# A nanobody against a DUF6873 domain-containing protein

The surface this nanobody covers is a patch of strands and loops, rich in leucine and valine and bordered by tyrosines and polar residues. It belongs to a DUF6873 domain-containing protein from an Omnitrophica bacterium. Nothing here is measured; every structure and every effect is a prediction.

Target sequence: MENNIENIRARHMRVNQGYVKCSIIPVDDRRIITSDKGIKTAWEKAGGIALFVRPGNIKLPGYKTGFIGGTAGVTDKQVLFAGNLRMHPDAKAIRNFIKKSGKGIVELYNGPLYDVGTILLSKA

Starting nanobody: DVQLVESGGGLVQAGGSLGLSCAASGTTSNFISVGWYRQAPGKQREMVATSFRFGGTVYADSAKGRFTISRDNAKNTVYLQMNSLKPEDTAVYYCNYYSVSSSGRLENYWGQGTQVTVSS

This is the structural model for those sequences.
Amino acid sequence: MENNIENIRARHMRVNQGYVKCSIIPVDDRRIITSDKGIKTAWEKAGGIALFVRPGNIKLPGYKTGFIGGTAGVTDKQVLFAGNLRMHPDAKAIRNFIKKSGKGIVELYNGPLYDVGTILLSKA
Amino acid sequence: DVQLVESGGGLVQAGGSLGLSCAASGTTSNFISVGWYRQAPGKQREMVATSFRFGGTVYADSAKGRFTISRDNAKNTVYLQMNSLKPEDTAVYYCNYYSVSSSGRLENYWGQGTQVTVSS
Repeated sequence: MENNIENIRARHMRVNQGYVKCSIIPVDDRRIITSDKGIKTAWEKAGGIALFVRPGNIKLPGYKTGFIGGTAGVTDKQVLFAGNLRMHPDAKAIRNFIKKSGKGIVELYNGPLYDVGTILLSKA
Repeated sequence: DVQLVESGGGLVQAGGSLGLSCAASGTTSNFISVGWYRQAPGKQREMVATSFRFGGTVYADSAKGRFTISRDNAKNTVYLQMNSLKPEDTAVYYCNYYSVSSSGRLENYWGQGTQVTVSS
């Protein structure tokens, strides 16, 4: 299970590595949230647990919608969102899925989710 | 520890401009985002602008086109340039940093705030 995200990335690297990064929140070693049904299927075949969420309802200036992966950063303890989940149609499912991982949720502000490209989280 | 000090607030006429700054001291090398929030009397604190260290910038709809967040990383200072000010922009403005602790927890830091008053 430890390298299942890397296995998904390896299968998609020949086609679209950037798309895989944008399409996934890697909640933990077993759990991903994705807006791509193919990624969900591949992850589950590899023994992981995946939540499919509807694409859309994510702000990205200059585009119709952003991607879920660009809205969130993940630490060992928490998932941080650029915005508030209540504006996403799958908010309840997302909160429950992250809760099952044992992680908390930090929502930076009360507004729609924004795809900010990358939220990199590193320890001090 | 991170300590934040806002400055630049004051009284300004409607249609005017004002620049806010937030000087950060302490360990800021692991920051994730810096932002400006505001709170008017009797209202909840709301985000005005947030800048992510390695990502994009988010503005509240009320601020878009009028306000600009920027950073000077060498001085550990974040700015908010506010143009075309309206009386409804009257609030205490707060600087906010998010960082990750050595234990992997998200921590946020707030300054004491600076008052902005826009007269009609």

Numbering runs sequentially along each chain, without an antibody scheme. Every mutation is in the binder, and each mutant is made from the incumbent, the best design so far.

## L106T

Binder Leu106, in CDR3, lies against target Thr75, Gln78, Leu80 and Val106, and its backbone hydrogen-bonds to that glutamine. Once L106T is introduced, the predicted interaction weakens sharply. No reliable pose emerges, probably because threonine is too short and polar to cover this partly hydrophobic patch.

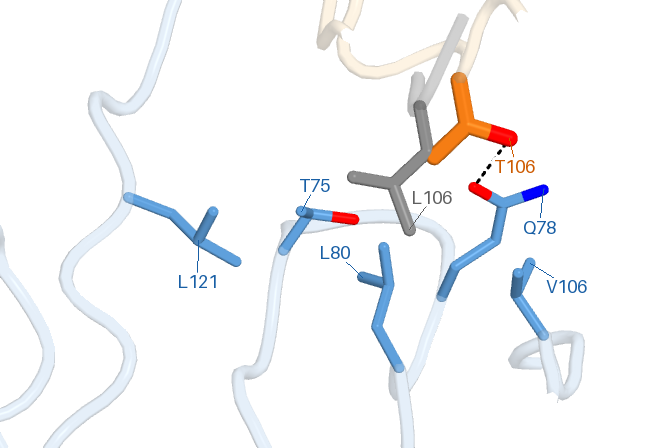
L106T, with the old side chain gray, the new one orange, and target Thr75, Gln78, Leu80 and Val106 blue. Here and below, any dashes link polar atoms that lie close in one sampled model; the text follows the consensus of the predictions, so the two can differ.

## G56H

Binder Gly56, in CDR2, shares a backbone hydrogen bond with target Val116. What G56H does, basically, is boost predicted binding, and this mutant becomes the incumbent. His56 bonds to the same backbone and also rests against the valine, a likely source of the gain. Binder Ile32 and Phe54 change partners around target Leu120 and Leu121.

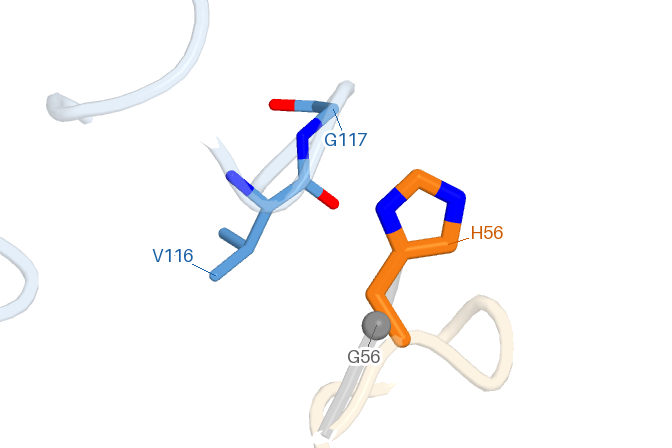
G56H beside target Val116 and Gly117.

## L106S

Here L106S is examined, again replacing the leucine that covers target Thr75, Gln78, Leu80 and Val106. Predicted binding is diminished by it. Serine keeps the backbone bond to target Gln78 and adds another hydrogen bond there, which apparently cannot repay the lost packing.

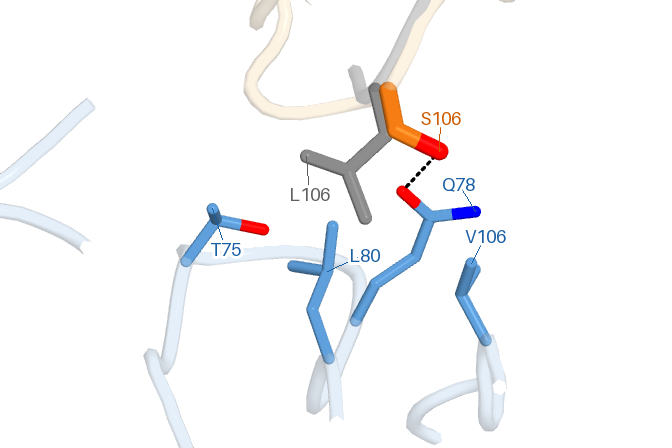
L106S among target Thr75, Gln78, Leu80 and Val106.

## F52D

Binder Phe52, in CDR2, sits among target Ala82, Leu108, Val116 and Ile119. It seems that F52D, placed in the incumbent, is highly unfavorable to predicted binding. The complex cannot be modelled with confidence, plausibly because a carboxylate would have to shed water against nonpolar side chains.

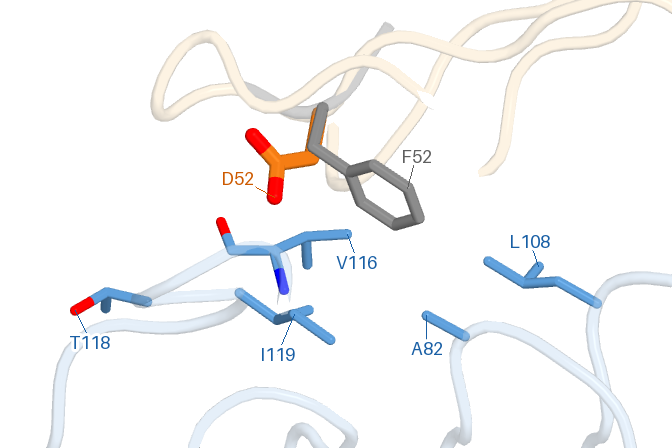
F52D laid onto the earlier pose, with target Ala82, Leu108, Val116 and Ile119.

## F52L, F54W and S103N

Binder Phe52 occupies that same cluster, Phe54 meets target Thr118 and Leu121, and Ser103 grazes target Lys77. Once F52L, F54W and S103N are introduced, the computed interaction weakens greatly. The binder shifts: Leu52 moves to target Tyr109, Trp54 takes over target Val116 and Ile119, and Asn103 has no stable partner. Losing the Phe52 ring may drive this, though the mutations are not separated here.

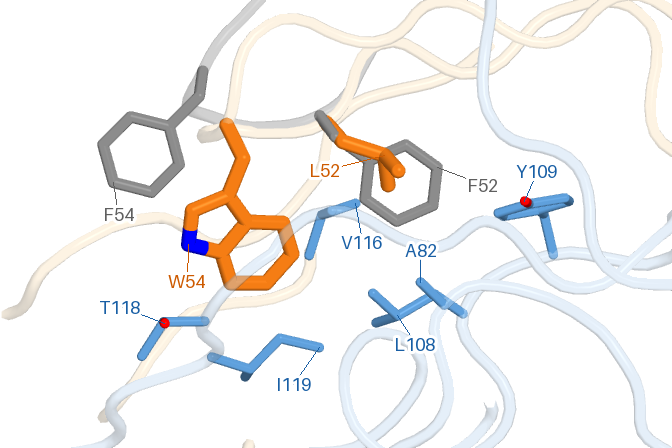
F52L and F54W, the old binder laid onto the new pose, near target Tyr109, Val116 and Ile119.

## F54H, R105W and L106Y

Binder Phe54 touches target Thr118 and Leu121, Arg105 skims target Lys77 and Gln78, and Leu106 covers the patch around target Leu80. What F54H, R105W and L106Y do together is raise predicted binding, and all three are carried forward.

His54 meets target Leu120, and Trp105 lies against target Lys77 and Gln78. Tyr106 keeps the leucine's contacts and adds a hydrogen bond to the backbone of target Gly73. Broader packing and the extra bond could both help, but no single mutation can be credited.

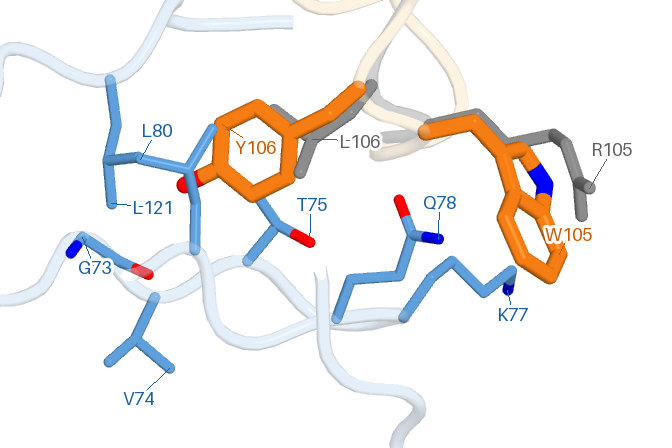
L106Y and R105W with target Gly73, Thr75, Lys77, Gln78 and Leu80.

## G104W

Here G104W is examined, at a CDR3 glycine whose backbone bonds to target Thr75. Modelled binding is diminished. Trp104 retains the bond and adds packing with target Thr75, Asp76 and Lys123, so the contacts do not explain the loss. The loop may need glycine's conformational freedom.

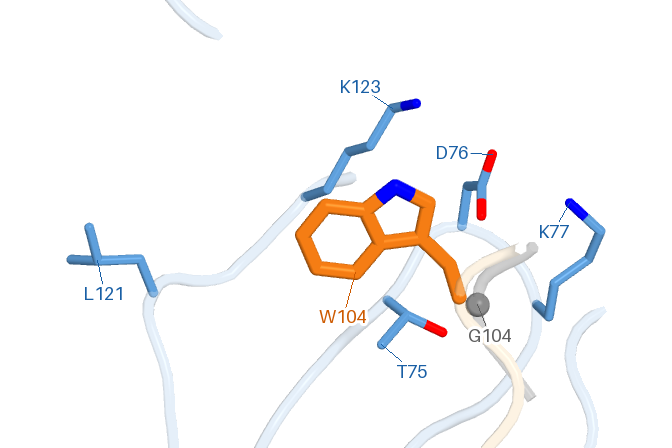
G104W near target Thr75, Asp76 and Lys123.

## F52Y, Y59T and Y98S

Binder Phe52 contacts target Ala82, Leu108 and Val116; Tyr59, in CDR2, brushes target Tyr114; and Tyr98, in CDR3, covers target Leu80, Val106 and Leu108. The combination of F52Y, Y59T and Y98S appears unfavorable to predicted binding.

Tyr52 loses target Ala82, Ser98 has no lasting contact, and Thr59 stays marginal. In the shifted pose, binder Tyr106 loses its bond to target Gly73, while binder Asp61 gains a salt bridge with target Lys59. The losses presumably outweigh that bridge.

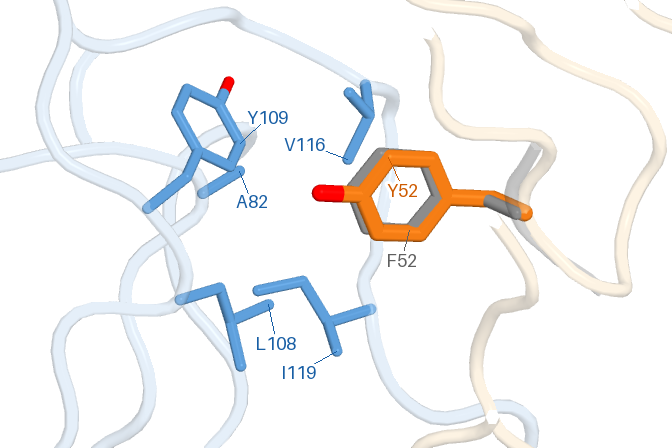
F52Y with target Ala82, Leu108 and Val116.

## F52L

Binder Phe52 still rests on target Ala82, Leu108 and Val116. Once F52L is introduced alone, the predicted interaction becomes much weaker. Leucine reaches only the valine. Hydrophobicity thus seems insufficient, and the cluster probably needs the breadth of a phenyl ring.

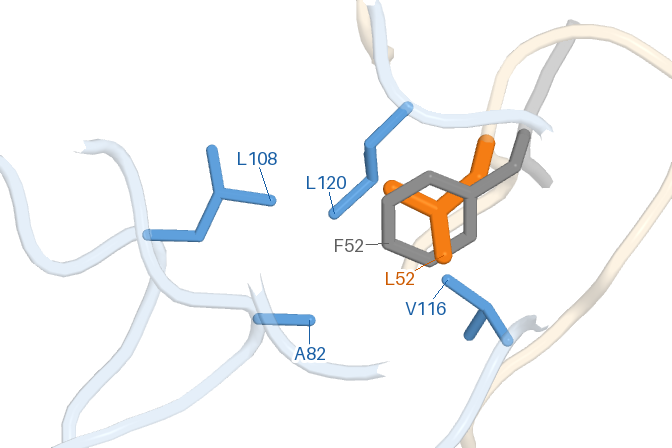
F52L with target Ala82, Leu108, Val116 and Leu120.

## V58R, G104W and Y106W

Binder Val58, in CDR2, leans on target Tyr114, Gly104 bonds to target Thr75, and Tyr106 spans the patch between target Gly73 and Val106. What V58R, G104W and Y106W do is cut predicted binding severely. No trustworthy pose remains. G104W is already unfavorable alone; the added charge at 58 or bulk at 106 may compound it.

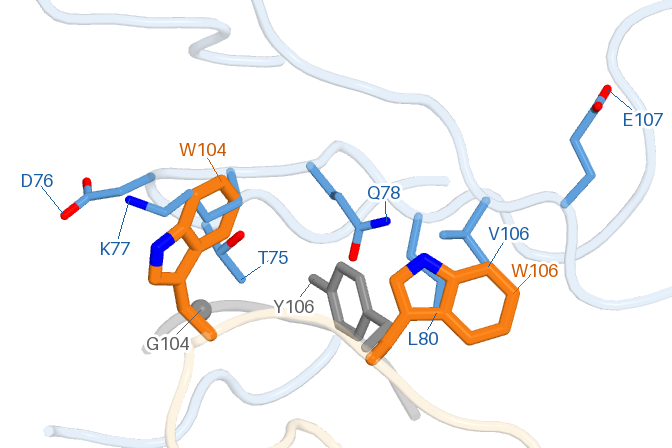
Y106W and G104W laid onto the earlier pose, near target Thr75, Gln78, Leu80 and Val106.

## R53K, Y98R and S103N

Here R53K, Y98R and S103N are examined. Binder Arg53, in CDR2, has no consistent partner, Tyr98 covers target Leu80, Val106 and Leu108, and Ser103 just reaches target Lys77. Expected binding is greatly diminished.

Arg98 retains only target Leu108, now also bonding to its backbone, and binder Tyr106 loses its bond to target Gly73. Lys53 and Asn103 hardly engage the target, so a charge on the hydrophobic patch is the likeliest cause, though unproven.

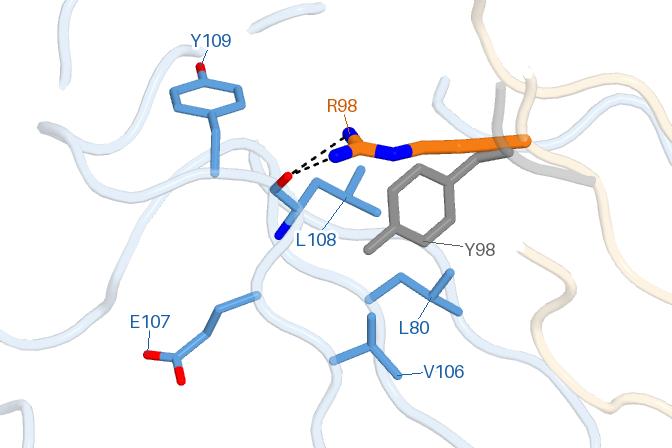
Y98R with target Leu80, Val106 and Leu108.

## Y106N

Binder Tyr106 bonds to target Gly73 and lies over target Thr75, Gln78, Leu80 and Val106. It seems that Y106N is very unfavorable to computed binding. The pose becomes uncertain. As with threonine and serine, a small polar side chain probably leaves the patch uncovered.

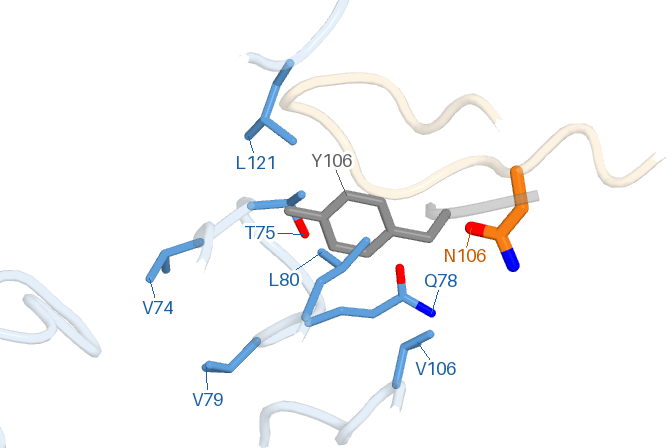
Y106N among target Thr75, Gln78, Leu80 and Val106.

## H56F

Binder His56 touches target Val116 and bonds to its backbone. Once H56F is introduced, the predicted interaction persists about unaltered, and the incumbent keeps histidine. Phe56 lacks the bond but contacts target Leu60, Pro61, Tyr114 and Val116, suggesting an even trade of hydrogen bonding for packing.

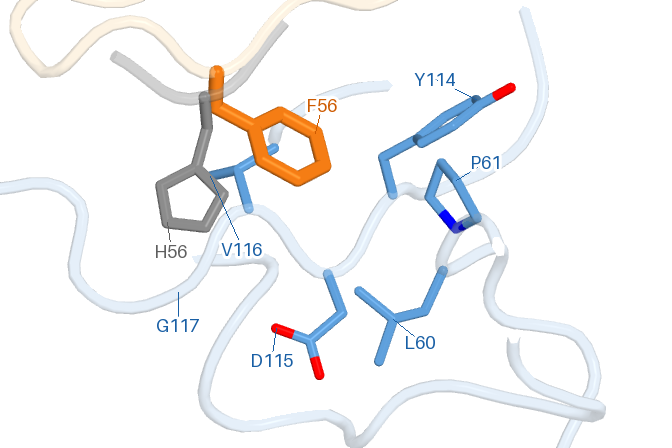
H56F with target Leu60, Pro61, Tyr114 and Val116.

## Y98L

Binder Tyr98 lies across target Leu80, Val106 and Leu108. What Y98L does is improve predicted binding, making this mutant the incumbent. Leu98 keeps both target leucines. Elsewhere, binder Ile32 regains target Leu120, Phe52 regains target Ile119, and His56 gains a backbone-to-backbone bond with target Val116. A smaller, still nonpolar side chain may let the whole binder seat better.

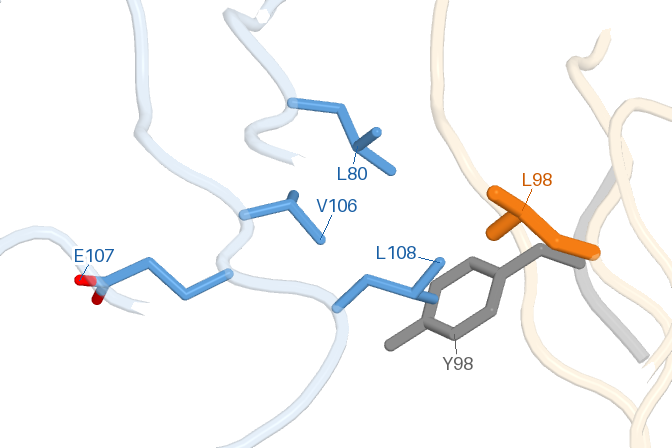
Y98L with target Leu80, Val106 and Leu108.

## V58I, V100I and S103F

Here V58I, V100I and S103F are examined. Binder Val58 meets target Tyr114, while in CDR3 Val100 lightly touches target Thr75 and Leu120, and Ser103 grazes target Lys77. Predicted binding falls steeply.

Ile58 adds target Tyr109, Ile100 presses on target Thr75, and Phe103 stays peripheral. However, binder Ile32 loses target Leu120, Phe52 loses target Ala82, and His56 loses its backbone-to-backbone bond. The added bulk may lever these contacts apart.

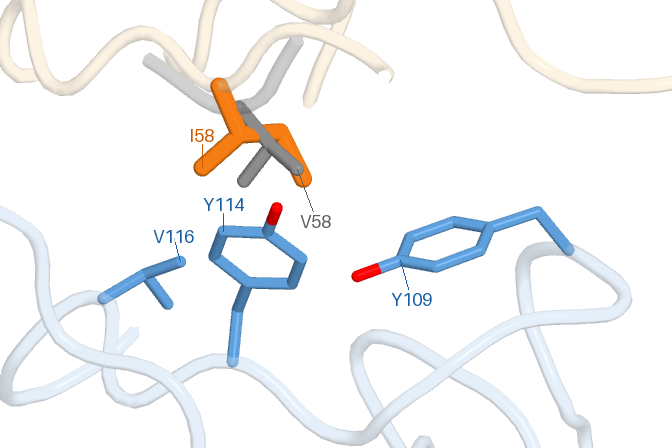
V58I with target Tyr109, Tyr114 and Val116.

## V58N

Binder Val58 rests against target Tyr114. It seems that V58N, placed in the incumbent, is strongly unfavorable to predicted binding. No dependable pose is found. Asparagine is close to valine in size, so its polarity is the more likely problem.

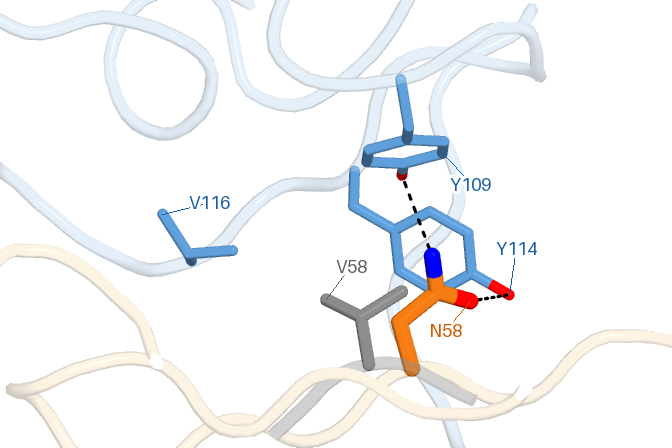
V58N with target Tyr109, Tyr114 and Val116.

## The resulting design

The best design carries F54H, G56H, Y98L, R105W and L106Y. It is predicted to bind far better than the starting nanobody, with a confidently modelled interface.

Final sequence: DVQLVESGGGLVQAGGSLGLSCAASGTTSNFISVGWYRQAPGKQREMVATSFRHGHTVYADSAKGRFTISRDNAKNTVYLQMNSLKPEDTAVYYCNYLSVSSSGWYENYWGQGTQVTVSS

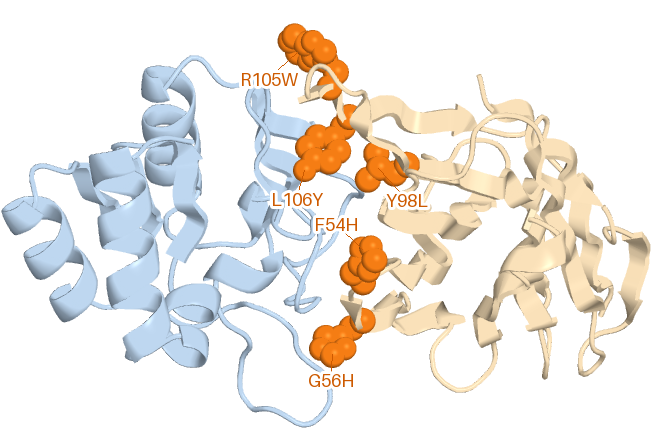
The final complex, with the target pale blue, the binder pale orange and the mutated side chains as orange spheres.

## What this target wants

The predictions favor hydrophobic anchors at binder positions 52, 58 and 106. Phenylalanine at 52 spans target Ala82, Leu108, Val116 and Ile119, and valine at 58 suits target Tyr114. Position 106 takes leucine or tyrosine over target Leu80 and Val106, with tyrosine also reaching the backbone of target Gly73.

Around these anchors, the predictions favor leucine over tyrosine at 98, histidine or phenylalanine at 56, and glycine over tryptophan at 104. Binder His54 and Trp105 are supported only in combination with Tyr106. The binder's framework Tyr37 and Met47 contact target Tyr109 and remain untested.

The changes to avoid are small polar residues at 106, aspartate or leucine at 52, and asparagine at 58. Serine or arginine at 98 is suspect, though seen only in combinations. Extra local contacts do not guarantee better predicted binding, so each deserves a check on what it costs elsewhere in the interface.